Designing a nanobody against a Pseudoalteromonas HEPN domain protein

The starting design is a 113-residue nanobody that rests all three of its binding loops, CDR1 to CDR3, against a mostly helical face of a HEPN domain-containing protein from an unclassified Pseudoalteromonas. Every structure and binding effect described here is computed, not measured.

Target sequence: MKDEKYISLVCDCLLAFQMLEEGLKILIIGSYEIIAKSTPEEIDFKFDYGSIDDLALKMLIKKYIAVTSNNELIQALKSKDLTKWRNFFAHNAFHHELMKRNSKSQYTEHSYEDLMLVREKIHRLNNDLTKEVIKLRKVKDSI

Starting nanobody: DVQLQASGGGSVQAGGSLRLSCVASQNVLDFISLGWYRQVPGSQRERVALISDSGTDYAGSVEGRFTISRDNAKNSIYLQMNNLKPEDSAVYYCRALTSSEYWGQGTQVTVSS

Co-folded model of the target and the binder:
């Protein structure tokens, strides 16, 4: 695999995971905003929206699963591999490329084809989250 | 660790059929992909069929003759091989992709003229 194509694919996956994390933040915050607006005035409801910004993907998934009834999306997000892949792209993918360049040996831990399948899975999740964001926005506009 | 157990190989005459099975130790829905590969001695393993959330994909040499399927209740995938040819003779391996790749032990398919 050529270094340029590998680096581009890793960058695409990193961006896709960042989009996934931002989508989850939008959905969590938006869900609590709807709950707050729908809560009777005599019930004290408070949510610290700022606490969401720094959460890791595993915690974002956990919090979103707690506020959605979309069972298909819950199952897709519960995959143990999702967090492991995010960590690979964030911490290991460039490390392995640097080790290959320093040793001048080919890097072969994950094939280009396998990483393309992972990218495809993340993109499908992002598309599903975008649909949920659109639905959330429509609900917020109606209340 | 994921464990994969492949079975269903055997000997058959050209034009015949076989069905391979692969049982996984974990829920098959948790994998990025599952698939069948084959290897003839002295050659690299080649992909035969793949199943993922996006659907199925086949090597050109088996398209139309082989069908991959998944049974989620049994944590299994299958490869239905029809109209077998002598060049299909190989050891067939199932493979699962998670955060790592895992391989079954393989099952021999022999197609005689």

Residues are numbered sequentially along each chain, without an antibody numbering scheme. In CDR1, binder Ile32 lies against target Leu117, Val118 and Lys121. In CDR2, binder Leu50 also meets Leu117, Asp53 forms a salt bridge with target Lys121, and Ser54 hydrogen-bonds to target Glu120. CDR3 reaches target Asp81, Lys84, Trp85 and Asp114. Each round makes substitutions in the best binder so far, called the working design.

Does the L97V, T98V, E101R variant outperform the starting design? No, it is predicted to bind far more weakly. In CDR3, binder Leu97 rested against target Asp114, Thr98 met target Asp81 and made a backbone hydrogen bond to Trp85, and Glu101 sat near the like charge of Asp114. Arginine might seem to relieve that repulsion, but the variant has no reliable placement, so the effects cannot be separated.

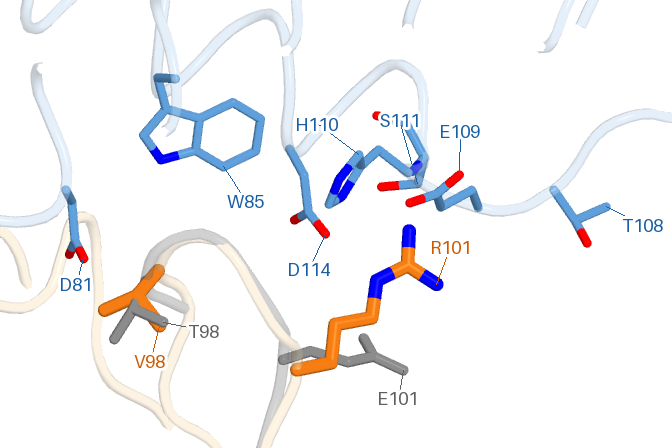
E101R and T98V overlaid on the earlier pose near target Asp81, Trp85 and Asp114, with old side chains gray, new ones orange and target residues blue. Each close-up shows one of several predicted models, with close polar atoms joined by dashes; only those that persist from model to model count as bonds in the text.

What would you expect from T98K alone? Expect much weaker binding, according to the prediction. Binder Thr98 sat close against target Asp81 and Trp85, and with lysine there the complex becomes uncertain. The site probably needs a compact polar residue more than a charge opposite to Asp81.

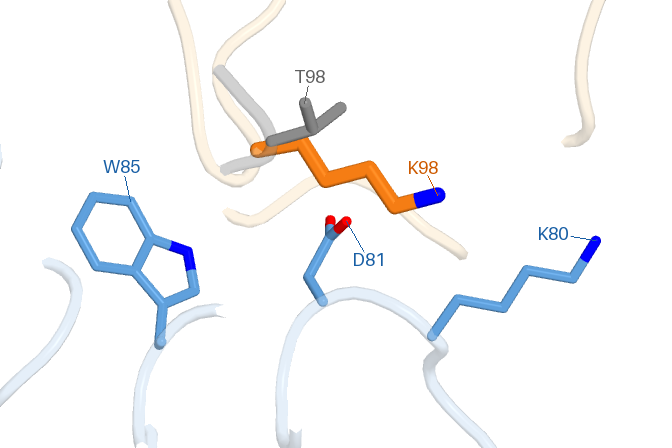
T98K overlaid on the earlier pose, with target Lys80, Asp81 and Trp85.

What do L50Q, D53F and S99A do to the strength of the complex? They weaken it in the model. The substitutions take away the binder's leucine against target Leu117, its acidic partner for Lys121 and its hydroxyl beside Lys84. No dependable pose emerges, and any of them could be responsible.

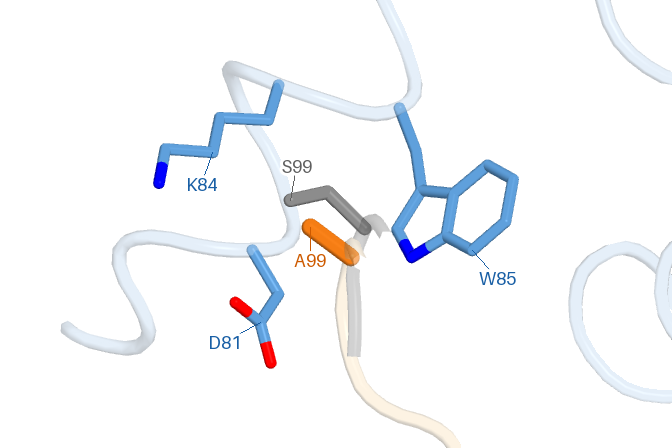
S99A with target Asp81, Lys84 and Trp85.

Does S99W damage binding to the target? It does, and predicted binding suffers. Binder Ser99 lay against target Lys84, whereas the tryptophan variant cannot be placed with confidence. A large ring may be too much for this part of CDR3.

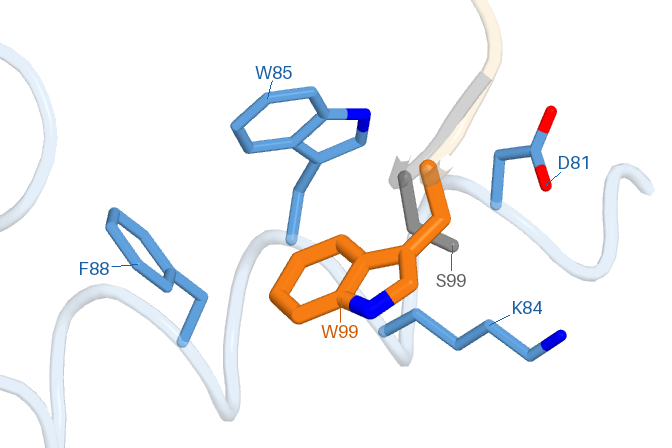
S99W with target Asp81, Lys84, Trp85 and Phe88.

If we introduce S52T, should the binder improve? Yes, an improvement is expected. Binder Ser52 in CDR2 had no consistent contact, while threonine just reaches target Leu117, and neighboring binder Asp53 now leans on target Arg124. The extra methyl group plausibly begins to cover the hydrophobic leucine. This variant becomes the working design.

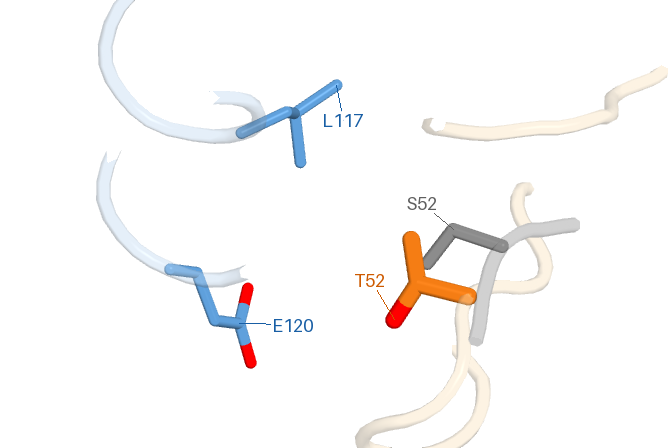
S52T with target Leu117 and Glu120.

How does the T52S, E101Q variant compare with the working design in affinity? It is predicted to fall short. Returning binder position 52 to serine gives up the light touch on target Leu117. Binder Gln101 removes the like charge near target Asp114 but only brushes Glu109, and any benefit evidently fails to make up the difference.

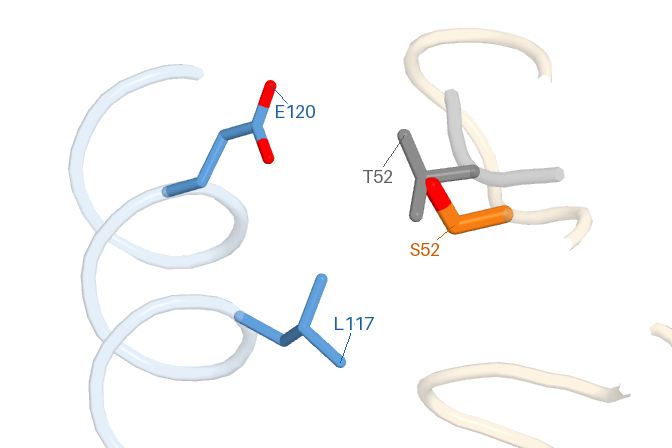
T52S with target Leu117 and Glu120.

Does the N27Y, S33Q, S54A variant outperform the working design? No, it underperforms by a wide computed margin. Binder Asn27 and Ser33 in CDR1 only grazed target Gln75 and Leu117, respectively, and both become larger. Alanine at binder position 54 cannot keep the side-chain hydrogen bond to target Glu120. The placement is now doubtful, leaving the cause open.

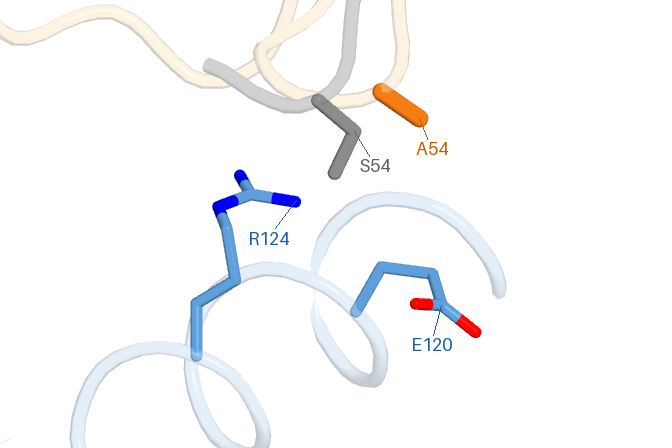
S54A with target Glu120 and Arg124.

What would you expect from S33D by itself? Expect far weaker binding in the model. Binder Ser33 only skimmed target Leu117, yet aspartate there leaves no convincing pose. A larger, charged group is probably hard to accommodate beside that hydrophobic side chain.

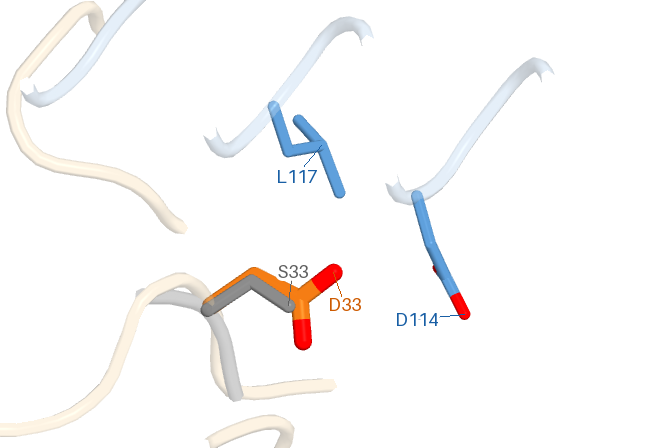
S33D with target Asp114 and Leu117.

What do S33R, L97H and T98V do to the complex? They weaken it greatly, by prediction. The binder gains a long, charged residue beside target Leu117, trades its leucine at Asp114 for a polar ring, and loses the hydroxyl of Thr98, whose backbone bonded to target Trp85. With no settled arrangement to inspect, the blame cannot be assigned.

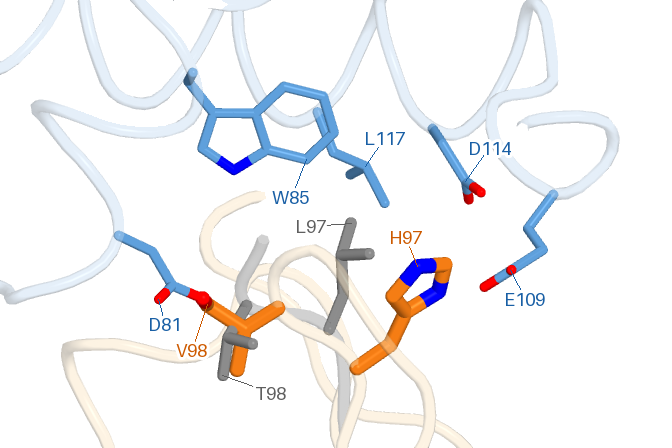
L97H and T98V with target Asp81, Trp85, Asp114 and Leu117.

Do D53Q and R95V damage binding? They do, and the computed loss is large. Binder Asp53 paired with target Lys121 and touched Arg124, while binder Arg95 paired with target Asp114. Neither neutral replacement can form a salt bridge, and the model no longer finds a clear fit. Charge pairing likely matters, though this round cannot say which pair matters more.

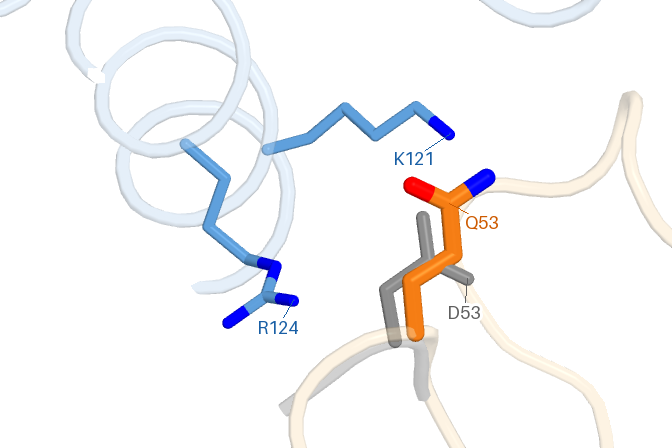
D53Q overlaid on the earlier pose, with target Lys121 and Arg124.

If we introduce S33V, T52K and S54R, should the binder improve? No, a decline is predicted. Binder Val33 and Lys52 both press on target Leu117, and Lys52 adds a salt bridge to Glu120. However, binder Arg54 gives up serine's hydrogen bond to Glu120 and lies against the like charge of target Arg124, while binder Leu50 loses its packing on Leu117. These costs may outweigh the new contacts.

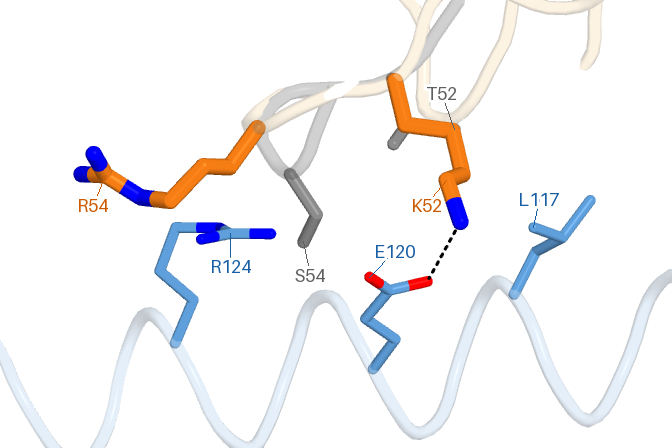
S54R and T52K with target Leu117, Glu120 and Arg124.

How does the L29Q, D30K, L50P variant compare in affinity? It falls far short of the working design in the prediction. Binder Leu29 lightly touched target Lys121, Asp30 brushed target Gln75 and Ser79, and Leu50 lay on target Leu117. The variant's position is unresolved. Proline could distort the strand leading into CDR2, or lysine could sit badly near target Lys80, but neither is tested alone.

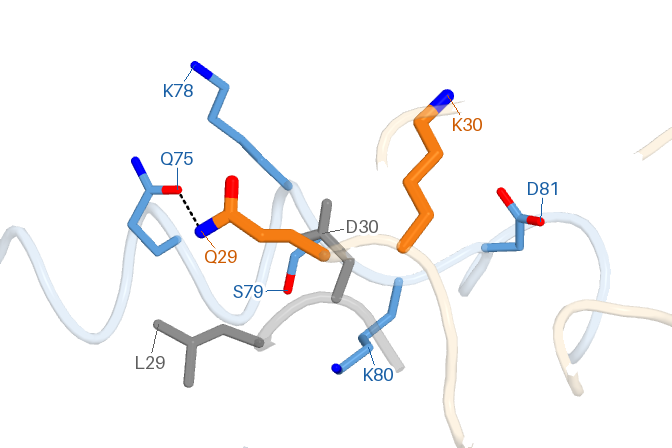
D30K and L29Q with target Gln75, Lys78, Ser79 and Lys80.

Does the V28I, I32F, S54V variant outperform the working design? No, its modelled binding is much weaker. Binder Val28 had no lasting contact, Ile32 rested on target Leu117 and Val118, and Ser54 bonded to target Glu120. Valine cannot make that bond, but without a trustworthy pose the contacts do not explain the result, nor do they rule out a ring at position 32.

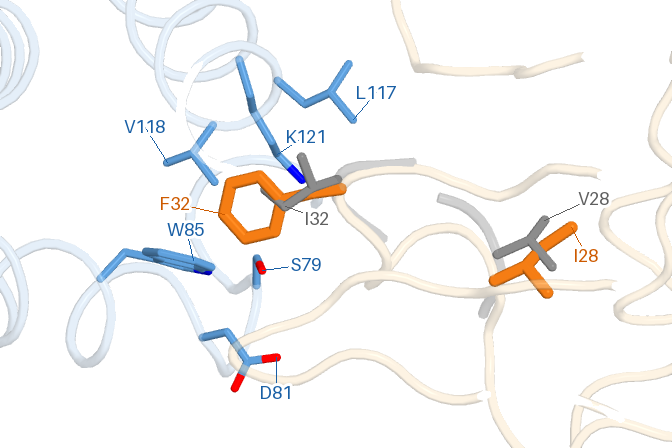
I32F and V28I with target Trp85, Leu117, Val118 and Lys121.

What would you expect from D30G with I32L? Expect stronger binding, as computed. Binder Asp30 had only skimmed target Gln75 and Ser79, but Gly30 makes a backbone-to-backbone hydrogen bond with target Lys80. Binder Leu32 keeps the contacts with target Leu117 and Val118 and also reaches Trp85 and Lys121. Binder Gln26, Phe31 and Thr98 all gain contact with Lys80, although Asp53 slips off target Arg124. Glycine's flexibility may let CDR1 settle closer while leucine fits the hydrophobic surface better. Both substitutions enter the working design.

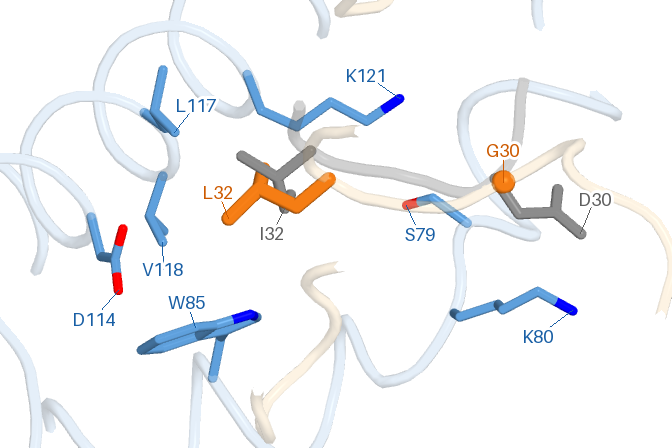
I32L and D30G with target Lys80, Trp85, Leu117, Val118 and Lys121.

What do L32W, T52L and S99T do to the strength of the complex? They strengthen it in the model. Binder Trp32 leaves target Leu117, keeps Trp85, Val118 and Lys121, and extends to Ser79, Leu82 and Ile122, with a hydrogen bond to the backbone of Lys80. Binder Leu52 packs against Leu117, which threonine only grazed. Binder Thr99 keeps the hydrogen bonds that serine was by now making to target Asp81 and adds contact with Trp85.

Elsewhere, binder Asn27 and Leu29 gain hydrogen bonds to target Lys80, while binder Leu50 loosens from Leu117 and Thr98 loses its backbone bond to Trp85. Fuller coverage of the hydrophobic surface is a plausible explanation, though no single substitution can take the credit. All three are carried forward.

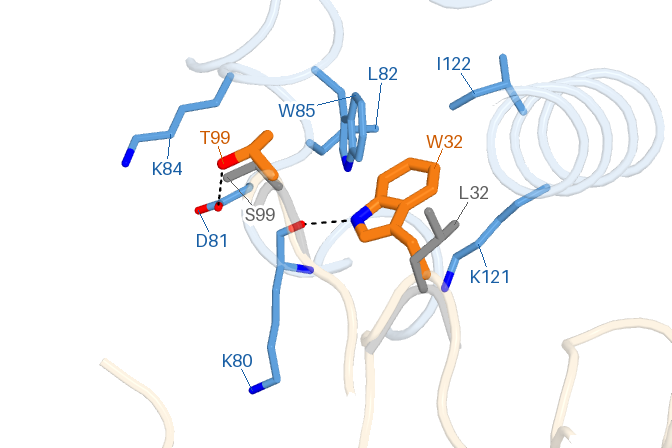
L32W and S99T with target Lys80, Asp81, Leu82, Trp85 and Ile122.

Does L50S damage binding? It does, severely, according to the prediction. Binder Leu50 now has only a faint contact with target Leu117, yet the serine variant has no well-defined pose. That contact hardly explains the loss. Leucine may support the binder's own loops, which would also fit the earlier results with glutamine and proline.

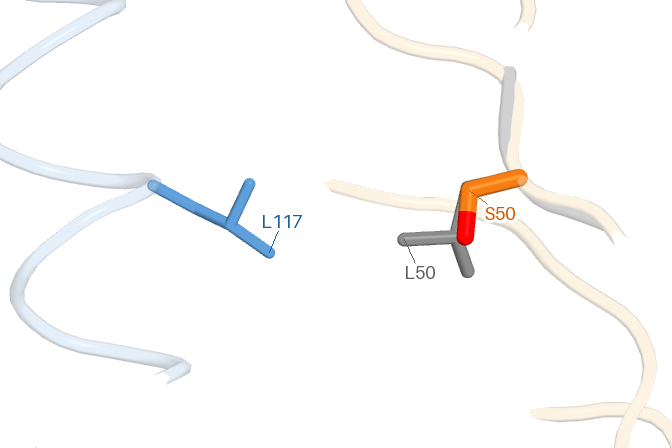
L50S overlaid on the earlier pose, with target Leu117.

If we introduce L29V, R95S and T98I, should the binder improve? No, a steep decline is predicted. Binder Leu29 lay against target Gln75 with its backbone bonded to Lys80, Arg95 paired with target Asp114, and Thr98 touched target Lys80 and hydrogen-bonded to Asp81. The replacements shorten the first side chain, remove the second's charge and strip the third's hydroxyl. No secure placement remains to tell these effects apart.

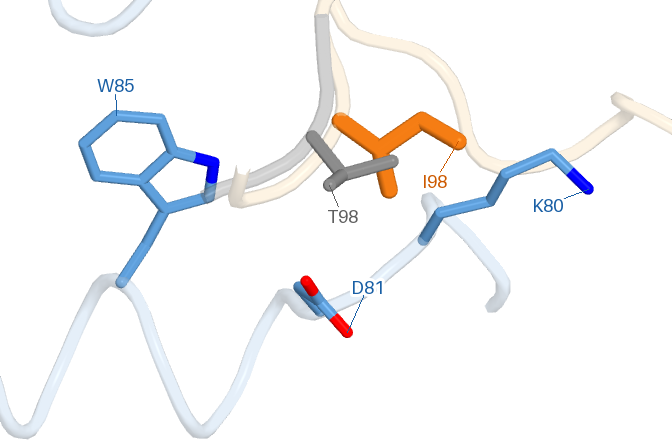
T98I overlaid on the earlier pose, with target Lys80, Asp81 and Trp85.

The best design overall comes from the L32W, T52L, S99T round and differs from the start by D30G, I32W, S52L and S99T. It is predicted to bind far better than the starting nanobody, and its interface is modelled with confidence.

Final nanobody: DVQLQASGGGSVQAGGSLRLSCVASQNVLGFWSLGWYRQVPGSQRERVALILDSGTDYAGSVEGRFTISRDNAKNSIYLQMNNLKPEDSAVYYCRALTTSEYWGQGTQVTVSS

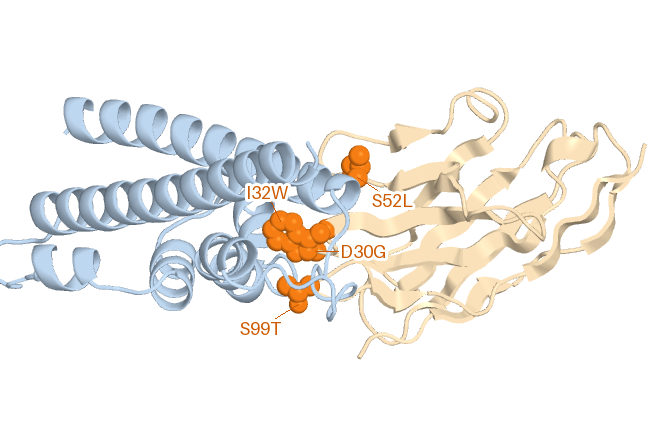
The whole final complex, with the target pale blue, the binder pale orange and side chains that differ from the start as orange spheres.

The predictions favor a binder with a hydrophobic center and well-matched polar edges. They favor tryptophan at binder position 32, among target Leu82, Trp85, Val118 and Ile122, and leucine at 52, against target Leu117. Glycine at binder position 30 accompanies a CDR1 that hydrogen-bonds closely around target Lys80. Small hydroxyl-bearing residues at binder positions 98 and 99 suit target Asp81, and Leu97 rests on target Trp85 and Asp114. Binder Asp53 and Arg95 supply opposite charges for target Lys121 and Asp114. Much of this evidence comes from substitutions made together.

The clearest things to avoid, each tested alone, are lysine at binder position 98, tryptophan at 99, aspartate at 33 and serine at 50. More tentatively, the predictions argue against removing the salt bridges or placing a positive charge at binder position 54, beside target Arg124. They also favor keeping binder Ser33 and Leu50, even though these residues have little contact with the target.